The target is acylphosphatase from Actinomyces.

Target sequence: MERRFFDVFRRQPSNPEPAAEAPAARADGDRAAGGSGEANDAAPASDRHRTIHAIVSGRVQGVGFRWSCMEEGERLGLVGEVRNLDDGDVEVFAQGPADDVARMIAWLYHGPRWASVASVRITDMNPGSLRHRAFIMGN

Starting minibinder sequence: SLSDLSRDERGLLFDPGEDPNELFKRHPKLKEALKEIVKALKGTESEKAIKKAMKKKGYKKLDLKSSKSVKAYLKALSKDKGFRKALRKYERKQ

Backbone model:
């Protein structure tokens, strides 16, 4: 009988590991964002940031879309939010490095396995305009 | 079991639309995974936090026959930081 998830969970935290964990400040977050924003004309796509609003239409509610979207946003290091709308669409706000936002957009066109995405409408917002500190399910 | 679910199946469990019990009829693995989660959380701080959130919404306990009760439980579970952390750690070990 394998209970690895639950064994780890019940293993109540031992002492914190400040040195062994390497301070969180040294994770990917210790790259300075300012260094990537110097270009006048166009920053290289890998360095610039992008903020989008997306409306996803189709059979996209009730199929795990919001949870899977949130996991994808977390995996990509994005901040933002995903919500169900009353008309059956899903609304997504996403902000981060442009390449990672592009990967999120590509994911939105497919969604999780049981979704049937008919369309995705993308609107660019002012970069940095989201105040989110994580990628969350809005509702 | 939770270990038998793909990433998309986990999404279907934690964002199951209006009637999660209809979903469980089509996907019995999801119901079994939920039962395993409930069992594993027994005695943990996450169980306490989820019970508190359920009570605030008017639910005394999880009732697997009530779609509203299941939905409330899954919402509280999906927002629980301890559970989310354990789930991410488990996914990295796969």
């Amino acid at each position: 009988m394998e209970r690895r998830f639950f064994d780890v969970f019940r293993r109540q935290p031992s002492n914190p590991e400040p040195a062994a964990e390497a301070p969180a400040a040294r994770a990917d977050g210790d790259r300075a964002a300012g260094g990537s924003g110097e270009a006048n004309d166009a920053a290289p796509a890998s360095d610039r940031h992008r903020t989008i609003h997306a409306i996803v239409s189709g059979r996209v509610q009730g199929v795990g879309f919001r949870w899977s979207c949130m996991e994808e946003g977390e995996r990509l290091g994005l901040v933002g939010e995903v919500r169900n709308l009353d008309d059956g669409d899903v609304e997504v706000f996403a902000q981060g490095p442009a390449d990672d936002v592009a990967r999120m957009i590509a994911w939105l066109y497919h969604g999780p396995r049981w979704a049937s995405v008919a369309s995705v409408r993308i609107t660019d917002m002012n970069p940095g305009s989201l105040r989110h500190r994580a990628f969350i399910m809005g509702n | 079991s939770l270990s038998d679910l793909s990433r998309d199946e986990r999404g279907l469990l934690f964002d199951p639309g209006e009637d999660p019990n209809e979903l469980f009829k089509r996907h019995p693995k999801l119901k079994e995974a939920l039962k395993e989660i409930v069992k594993a959380l027994k005695g943990t701080e996450s169980e306490k936090a989820i019970k508190k959130a359920m009570k605030k919404k008017g639910y005394k306990k999880l009732d697997l026959k009530s779609s509203k009760s299941v939905k409330a439980y899954l919402k509280a579970l999906s927002k629980d930081k301890g559970f989310r952390k354990a789930l991410r750690k488990y996914e990295r070990k796969q």

Nothing here is measured: every structure and every effect on binding is a computed prediction.

Design 1 swaps the binder's leucine 12 to phenylalanine, leucine 41 to histidine, phenylalanine 83 to tyrosine and arginine 84 to tyrosine. The predicted effect on binding is strongly negative. In the starting binder, Leu12 rests on target Val63 and Trp114, Leu41 on Phe9 and Phe83 on Phe5, while Arg84 pairs with target Glu74. The variant has no reliable placement, so the damage cannot be located.

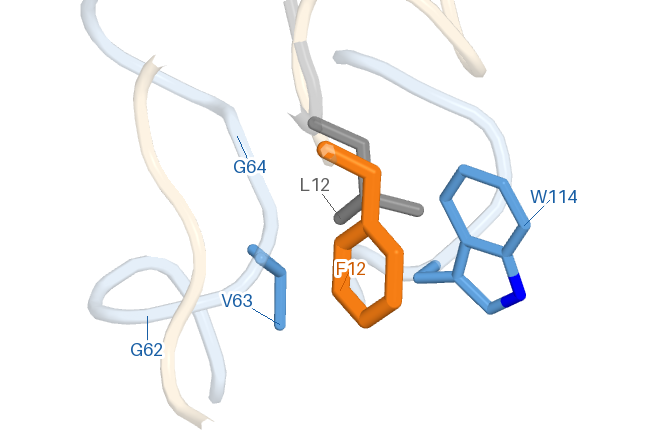
Leucine 12 to phenylalanine near target Val63 and Trp114, with the old side chain gray, the new one orange and target residues blue. These views use one predicted model apiece and draw its polar contacts as dashes; the text goes by what most predictions agree on, which may be fewer bonds.

Design 2 swaps aspartate 15 to leucine and lysine 89 to tyrosine. Binding is expected to fall far below that of the start. Binder Asp15, in a loop, hydrogen-bonds to the backbone of target Phe65 and Arg66 and forms a salt bridge with Arg66. A leucine side chain can do neither, which may explain why no convincing complex forms, although binder Lys89, against target Val8, also changes.

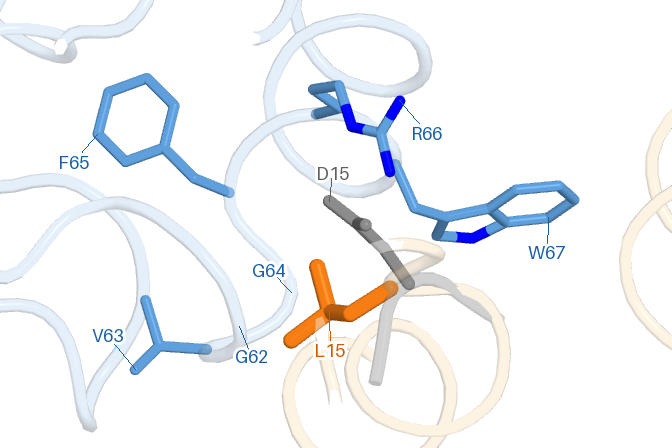
Aspartate 15 to leucine, overlaid on the earlier pose, beside target Gly64, Phe65 and Arg66.

Design 3 swaps alanine 86 to glutamine and lysine 93 to glutamate. With these in place, the binder is predicted to outbind the start. Both lie in helix 6. Ala86 touches target Phe5 and Phe9, Gln86 keeps only Phe9, and residue 93 grazes target Val8 either way. The contacts do not explain the gain. Both swaps carry forward.

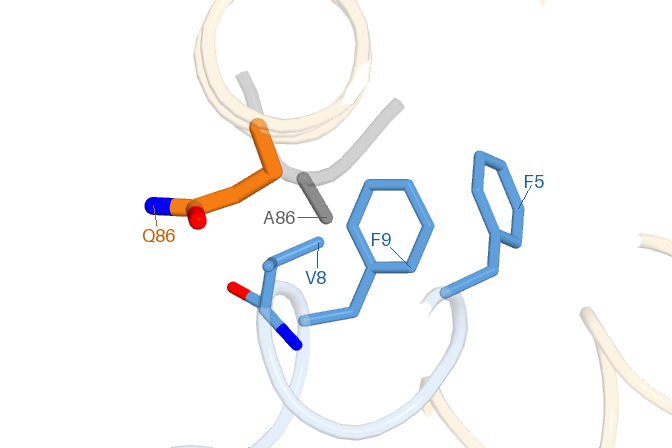
Alanine 86 to glutamine beside target Phe5, Val8 and Phe9.

Design 4 swaps phenylalanine 14 to leucine and tyrosine 90 to methionine. The computed effect on binding is positive, and this becomes the best design so far. Leu14, in helix 1, still meets target Trp67, and Met90, in helix 6, still meets target Phe5, but the binder shifts. Slimmer hydrophobic side chains may settle more easily against these rings.

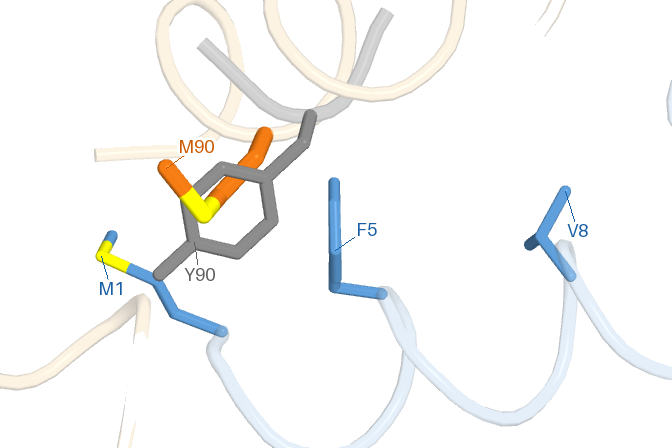
Tyrosine 90 to methionine beside target Met1, Phe5 and Val8.

Design 5 swaps aspartate 15 to alanine and glutamine 86 to isoleucine. Binding is expected to drop sharply relative to design 4, with no dependable docking. Gln86 by now lies against target Phe5, Val8 and Phe9, so its replacement may matter. The likelier cause is that alanine, like leucine, lacks the carboxylate that holds target Phe65 and Arg66.

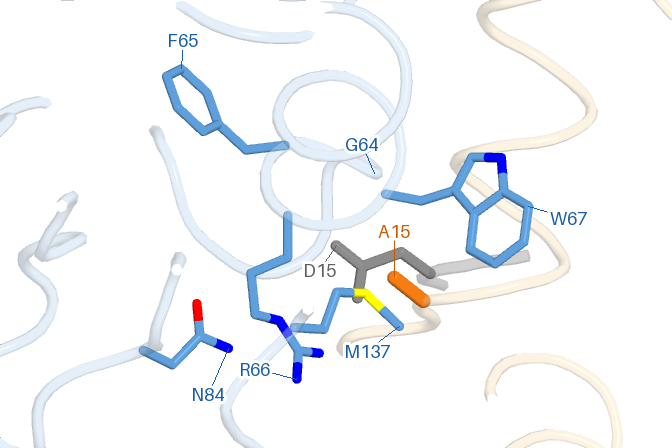
Aspartate 15 to alanine beside target Gly64, Phe65 and Arg66.

Design 6 swaps leucine 2 to arginine, aspartate 8 to proline, proline 16 to tyrosine and glutamate 45 to aspartate. The modelled binder badly underperforms design 4 and finds no settled position. Before the swaps, Leu2 touches target Phe5, and Asp8 nestles against target Pro112, Arg113 and Trp114, hydrogen-bonding to the Arg113 backbone. Proline cannot supply that bond and may distort helix 1, though its share is not isolated.

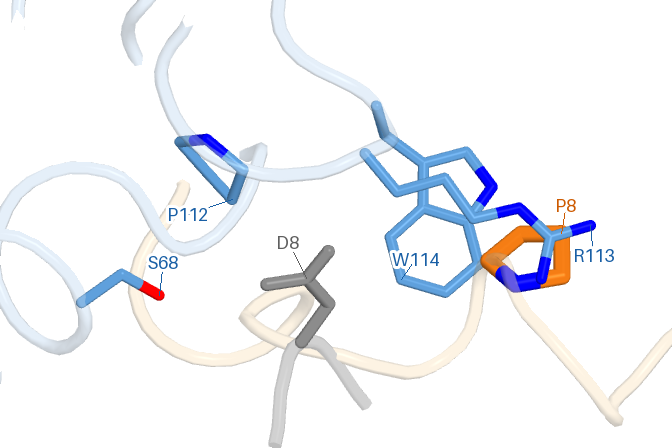
Aspartate 8 to proline, overlaid on the earlier pose, beside target Pro112, Arg113 and Trp114.

Design 7 swaps arginine 10 to valine, glycine 11 to leucine, serine 78 to valine and glutamine 86 to leucine. The predicted effect is strongly negative. Binder Gly11 skims target Gly64, Trp67 and Ser68, and binder Ser78 lies on Trp67. Larger side chains could crowd that surface, but there is no trustworthy pose to check.

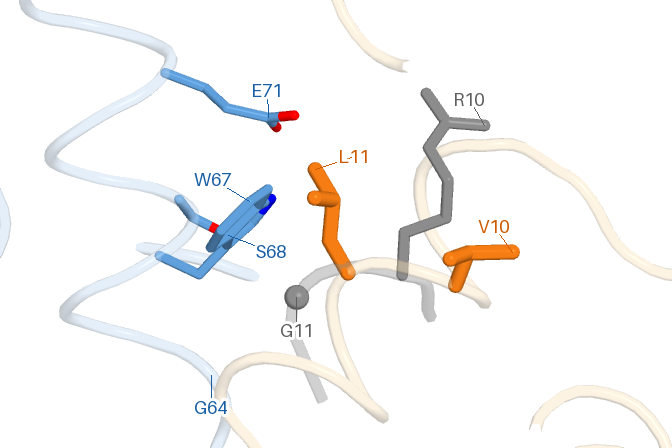
Glycine 11 to leucine and arginine 10 to valine, overlaid on the earlier pose, near target Gly64, Trp67 and Glu71.

Design 8 swaps lysine 75 to glycine and phenylalanine 83 to glutamine. Binding is expected to decrease greatly relative to the best design so far. Lys75's hydrogen bond to the target Asn139 backbone disappears, and residue 83 moves from target Phe9 to Phe5 as the binder shifts. A polar amide probably suits this aromatic patch poorly, and glycine may loosen helix 5.

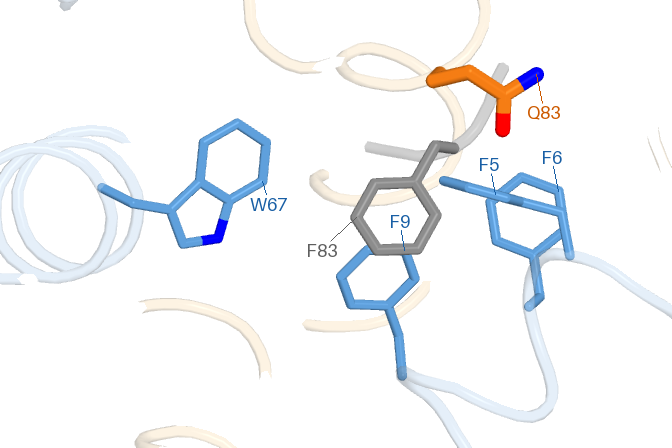
Phenylalanine 83 to glutamine among target Phe5, Phe6, Phe9 and Trp67.

Design 9 swaps glutamate 36 to tyrosine and arginine 84 to valine. With this pair, the binder is predicted to underperform design 4. Arg84 stretches across target Trp67 and Met70 to a salt bridge with Glu74, whereas the short, neutral valine keeps only Trp67. That loss plausibly matters more than residue 36 giving up a faint contact with target Phe6.

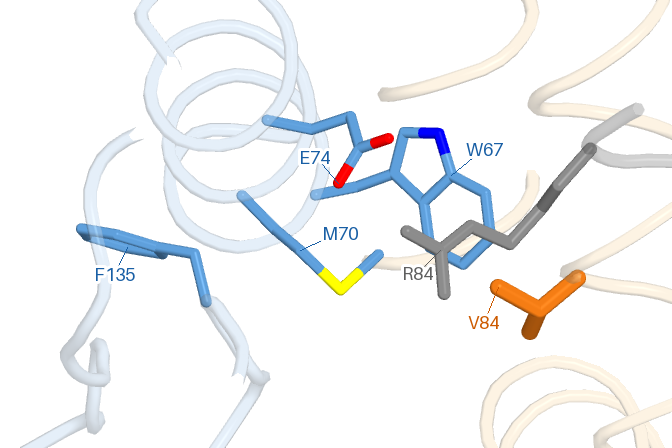
Arginine 84 to valine beside target Trp67, Met70 and Glu74.

Design 10 swaps aspartate 8 to glutamate and leucine 87 to methionine. The computed effect on binding is negative. Glu8 retains the aspartate's contacts, including the bond to the target Arg113 backbone, while Met87 keeps target Trp67 but loses Phe5. The lost packing, or the cost of ordering more flexible side chains, could be responsible.

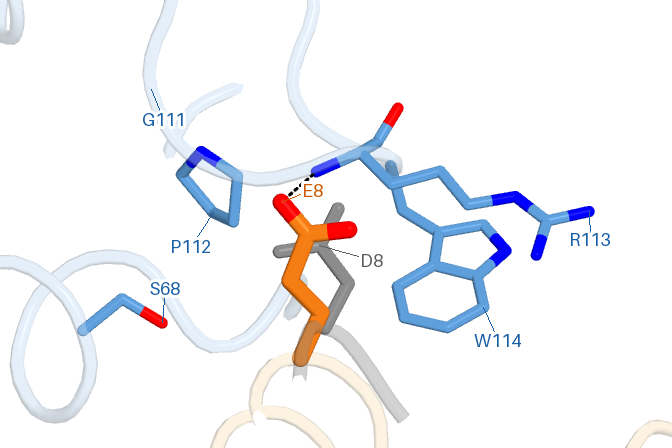
Aspartate 8 to glutamate beside target Pro112, Arg113 and Trp114.

Design 11 swaps leucine 41 to tryptophan, serine 78 to phenylalanine, glycine 82 to asparagine and arginine 88 to isoleucine. Expected binding falls far below design 4, and the placement becomes uncertain. The swaps at 41 and 82 add bulk near target Phe9, and that at 78 near Trp67, perhaps overfilling the interface. Isoleucine also cannot replace Arg88's salt bridge to target Glu74.

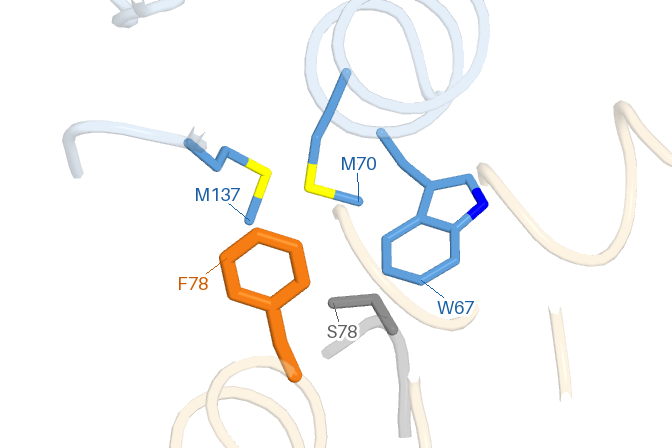
Serine 78 to phenylalanine beside target Trp67, Met70 and Met137.

Design 12 swaps proline 16 to threonine and phenylalanine 83 to methionine. The binder is predicted to trail the best design so far by a wide margin. Thr16 brushes target Gly62 as proline does, and Met83 reaches target Phe5 and Trp67 as well as Phe9. However, the binder moves, parting its Glu9 from target Trp114 and breaking its Arg84 salt bridge to Glu74, which may outweigh the added packing.

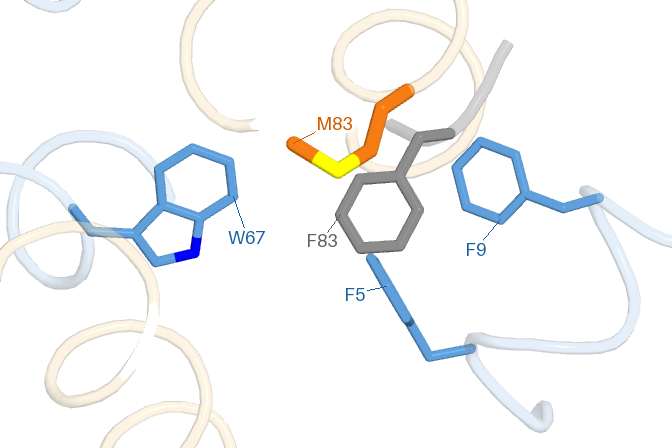
Phenylalanine 83 to methionine among target Phe5, Phe9 and Trp67.

Design 13 swaps proline 16 to alanine and alanine 40 to glutamate. The predicted effect is negative. Residue 40, in helix 3, trades packing on target Phe6 for a marginal contact with Arg4. Binder Asp15 loses its backbone bond to target Gly64 while gaining bonds to Arg66 and Trp67, suggesting that the neighbouring proline helps set the loop's shape.

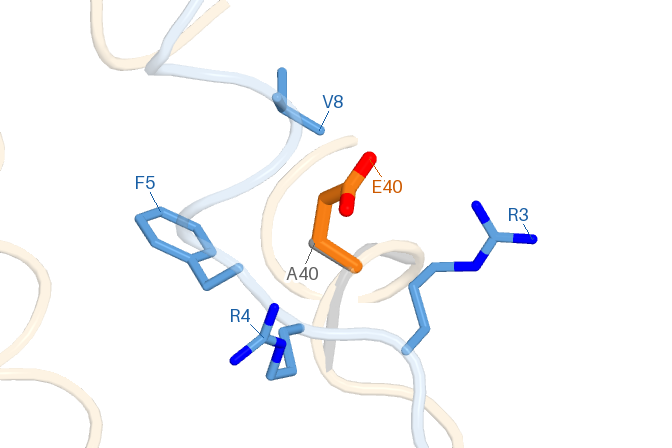
Alanine 40 to glutamate near target Arg4 and Phe5, with the old binder overlaid on the new pose.

Design 14 swaps arginine 10 to glutamine and leucine 14 back to phenylalanine. Binding is expected to decrease steeply from design 4. Residue 10 has no lasting target contact in either form. In the shifted complex, Phe14 misses target Trp67 and binder Glu9 leaves target Trp114. Phenylalanine does reach Trp67 in the starting binder, so its fit seems to depend on the surrounding sequence.

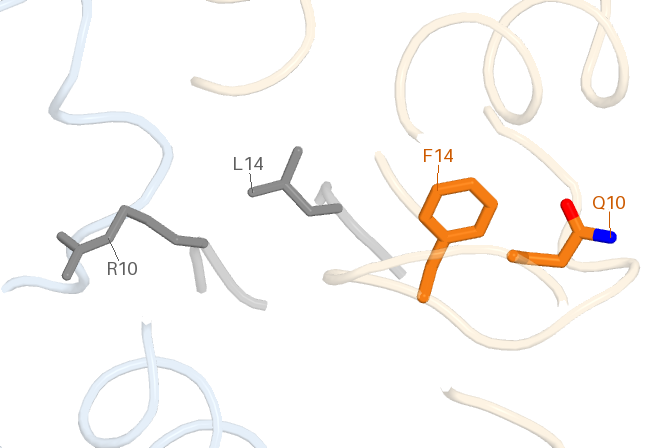
Leucine 14 to phenylalanine and arginine 10 to glutamine, with the old binder overlaid on the new pose and no target residue near enough to draw.

Design 15 swaps lysine 75 to glutamine and glutamine 86 to serine. With both in place, the modelled binder roughly matches design 4, which is retained. The bond to target Asn139 goes, while Ser86 leaves target Phe5, stays against Val8 and Phe9, and hydrogen-bonds to the Val8 backbone. Either gains and losses cancel, or neither original side chain is essential.

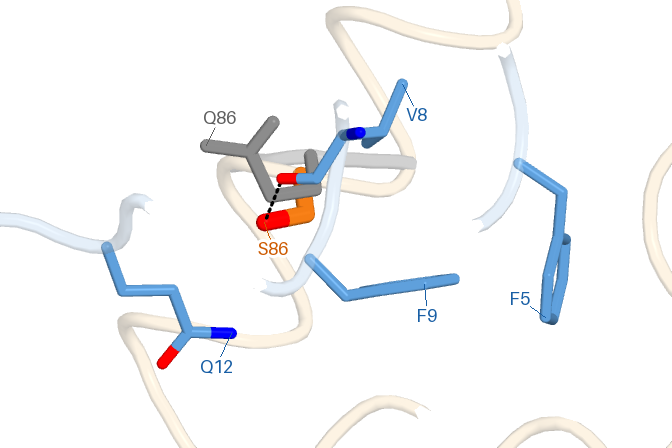
Glutamine 86 to serine beside target Phe5, Val8 and Phe9.

Design 16 swaps leucine 14 to valine, glutamate 45 to threonine, arginine 84 to alanine and arginine 88 to lysine. The computed effect is strongly negative, leaving no credible binding mode. Binder Leu14 and Arg84 both cover target Trp67, and both arginines pair with target Glu74. Shortening these side chains probably weakens packing and charge pairing together.

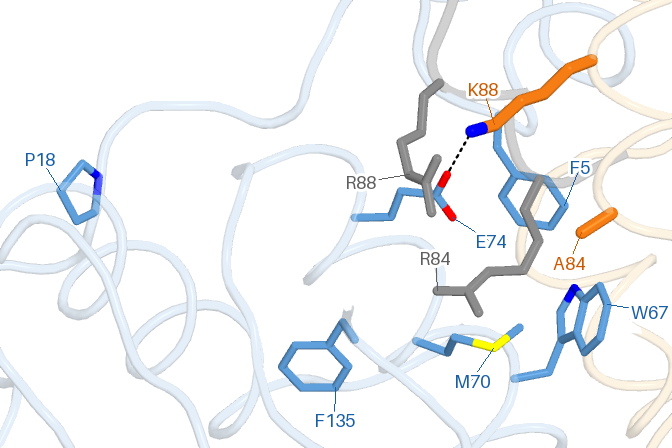
Arginine 84 to alanine and arginine 88 to lysine near target Trp67, Met70 and Glu74.

Design 17 swaps glycine 17 to aspartate and glutamine 86 to phenylalanine. Binding is expected to be far weaker than for the best design so far. Asp17 gains a salt bridge to target Arg66 and a hydrogen bond to Asn84, and Phe86 keeps target Phe5 and Phe9. Yet the binder shifts and its Asp15 loses the backbone bond to target Gly64, so the added aspartate may disturb the loop's existing grip.

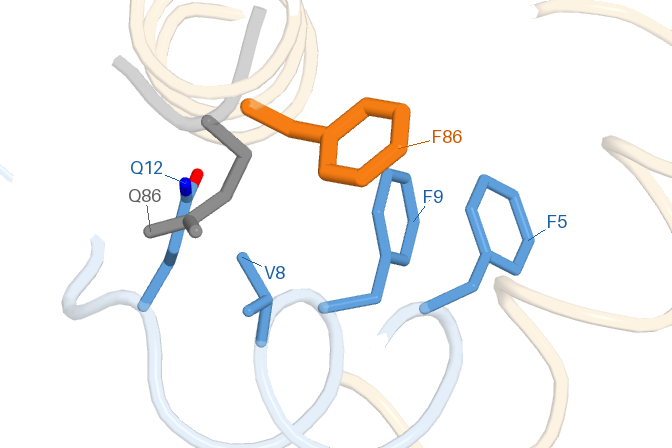
Glutamine 86 to phenylalanine beside target Phe5, Val8 and Phe9.

Design 18 swaps isoleucine 37 to leucine and glutamate 93 to methionine. The binder is predicted to be about level with design 4, and neither swap is kept. Residue 37, in helix 3, exchanges a glancing contact with target Phe6 for packing against Phe9, without evident benefit. Residue 93 stays off the target.

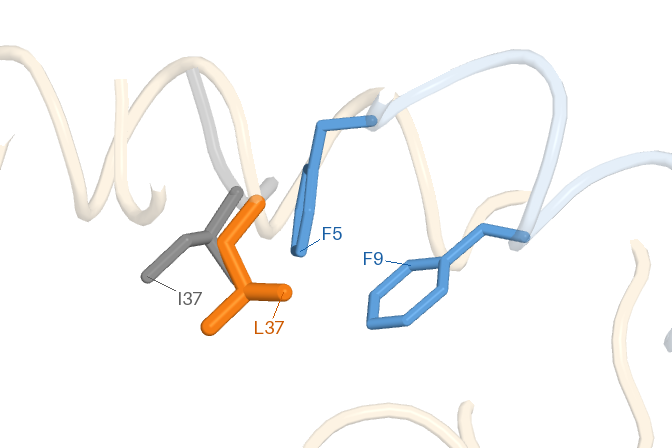
Isoleucine 37 to leucine beside target Phe5 and Phe9.

Design 19 swaps glycine 11 to alanine, proline 20 to isoleucine, asparagine 21 to glutamate and leucine 74 to isoleucine. The predicted effect on binding is positive, and all are kept. The pose adjusts, and Ala11 sits against target Gly64 and Trp67, which glycine only skims. A methyl group may fill a gap too small for the leucine of design 7 and steady helix 1. The other swaps make no steady target contact but could contribute through the fold.

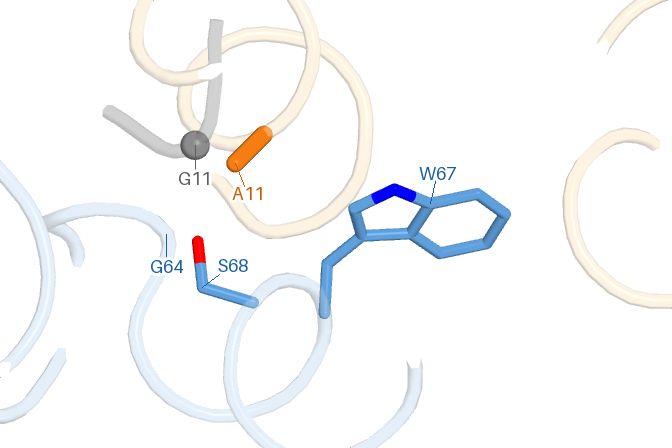
Glycine 11 to alanine beside target Gly64, Trp67 and Ser68.

Design 19 is the best overall, with a confidently modelled interface and far better predicted binding than the start. It combines its own swaps with those of designs 3 and 4.

Final sequence: SLSDLSRDERALLLDPGEDIEELFKRHPKLKEALKEIVKALKGTESEKAIKKAMKKKGYKKLDLKSSKSVKAYIKALSKDKGFRKQLRKMEREQ

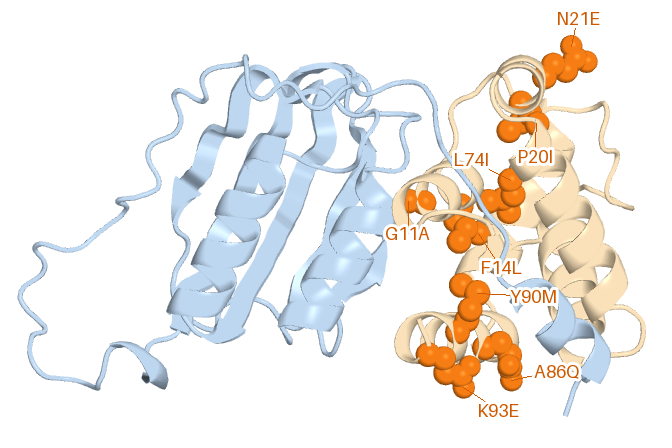
The final complex, with the target pale blue, the binder pale orange and side chains that differ from the start as orange spheres.

Since swaps always come in groups, the preferences at each position are inferences. The predictions favor close, modestly sized packing around target Trp67, from binder Ala11, Leu14, Ser78 and Leu87. They favor aspartate at binder position 15 for target Arg66 and the nearby backbone, and aspartate at 8 for the target Arg113 backbone, with binder Leu12 against Trp114. Long, positive side chains at 84 and 88 complement target Glu74. Target Phe5 and Phe9 take hydrophobic partners in binder Leu2, Ala40, Leu41, Phe83 and Met90, while position 86 accommodates glutamine or serine. The predictions disfavor designs that remove Asp15, alter the adjoining Pro16 or Gly17, replace Phe83 or Arg84, or put bulk at 11 or 78. Extra contacts appear to be a poor trade when they displace the existing polar anchors.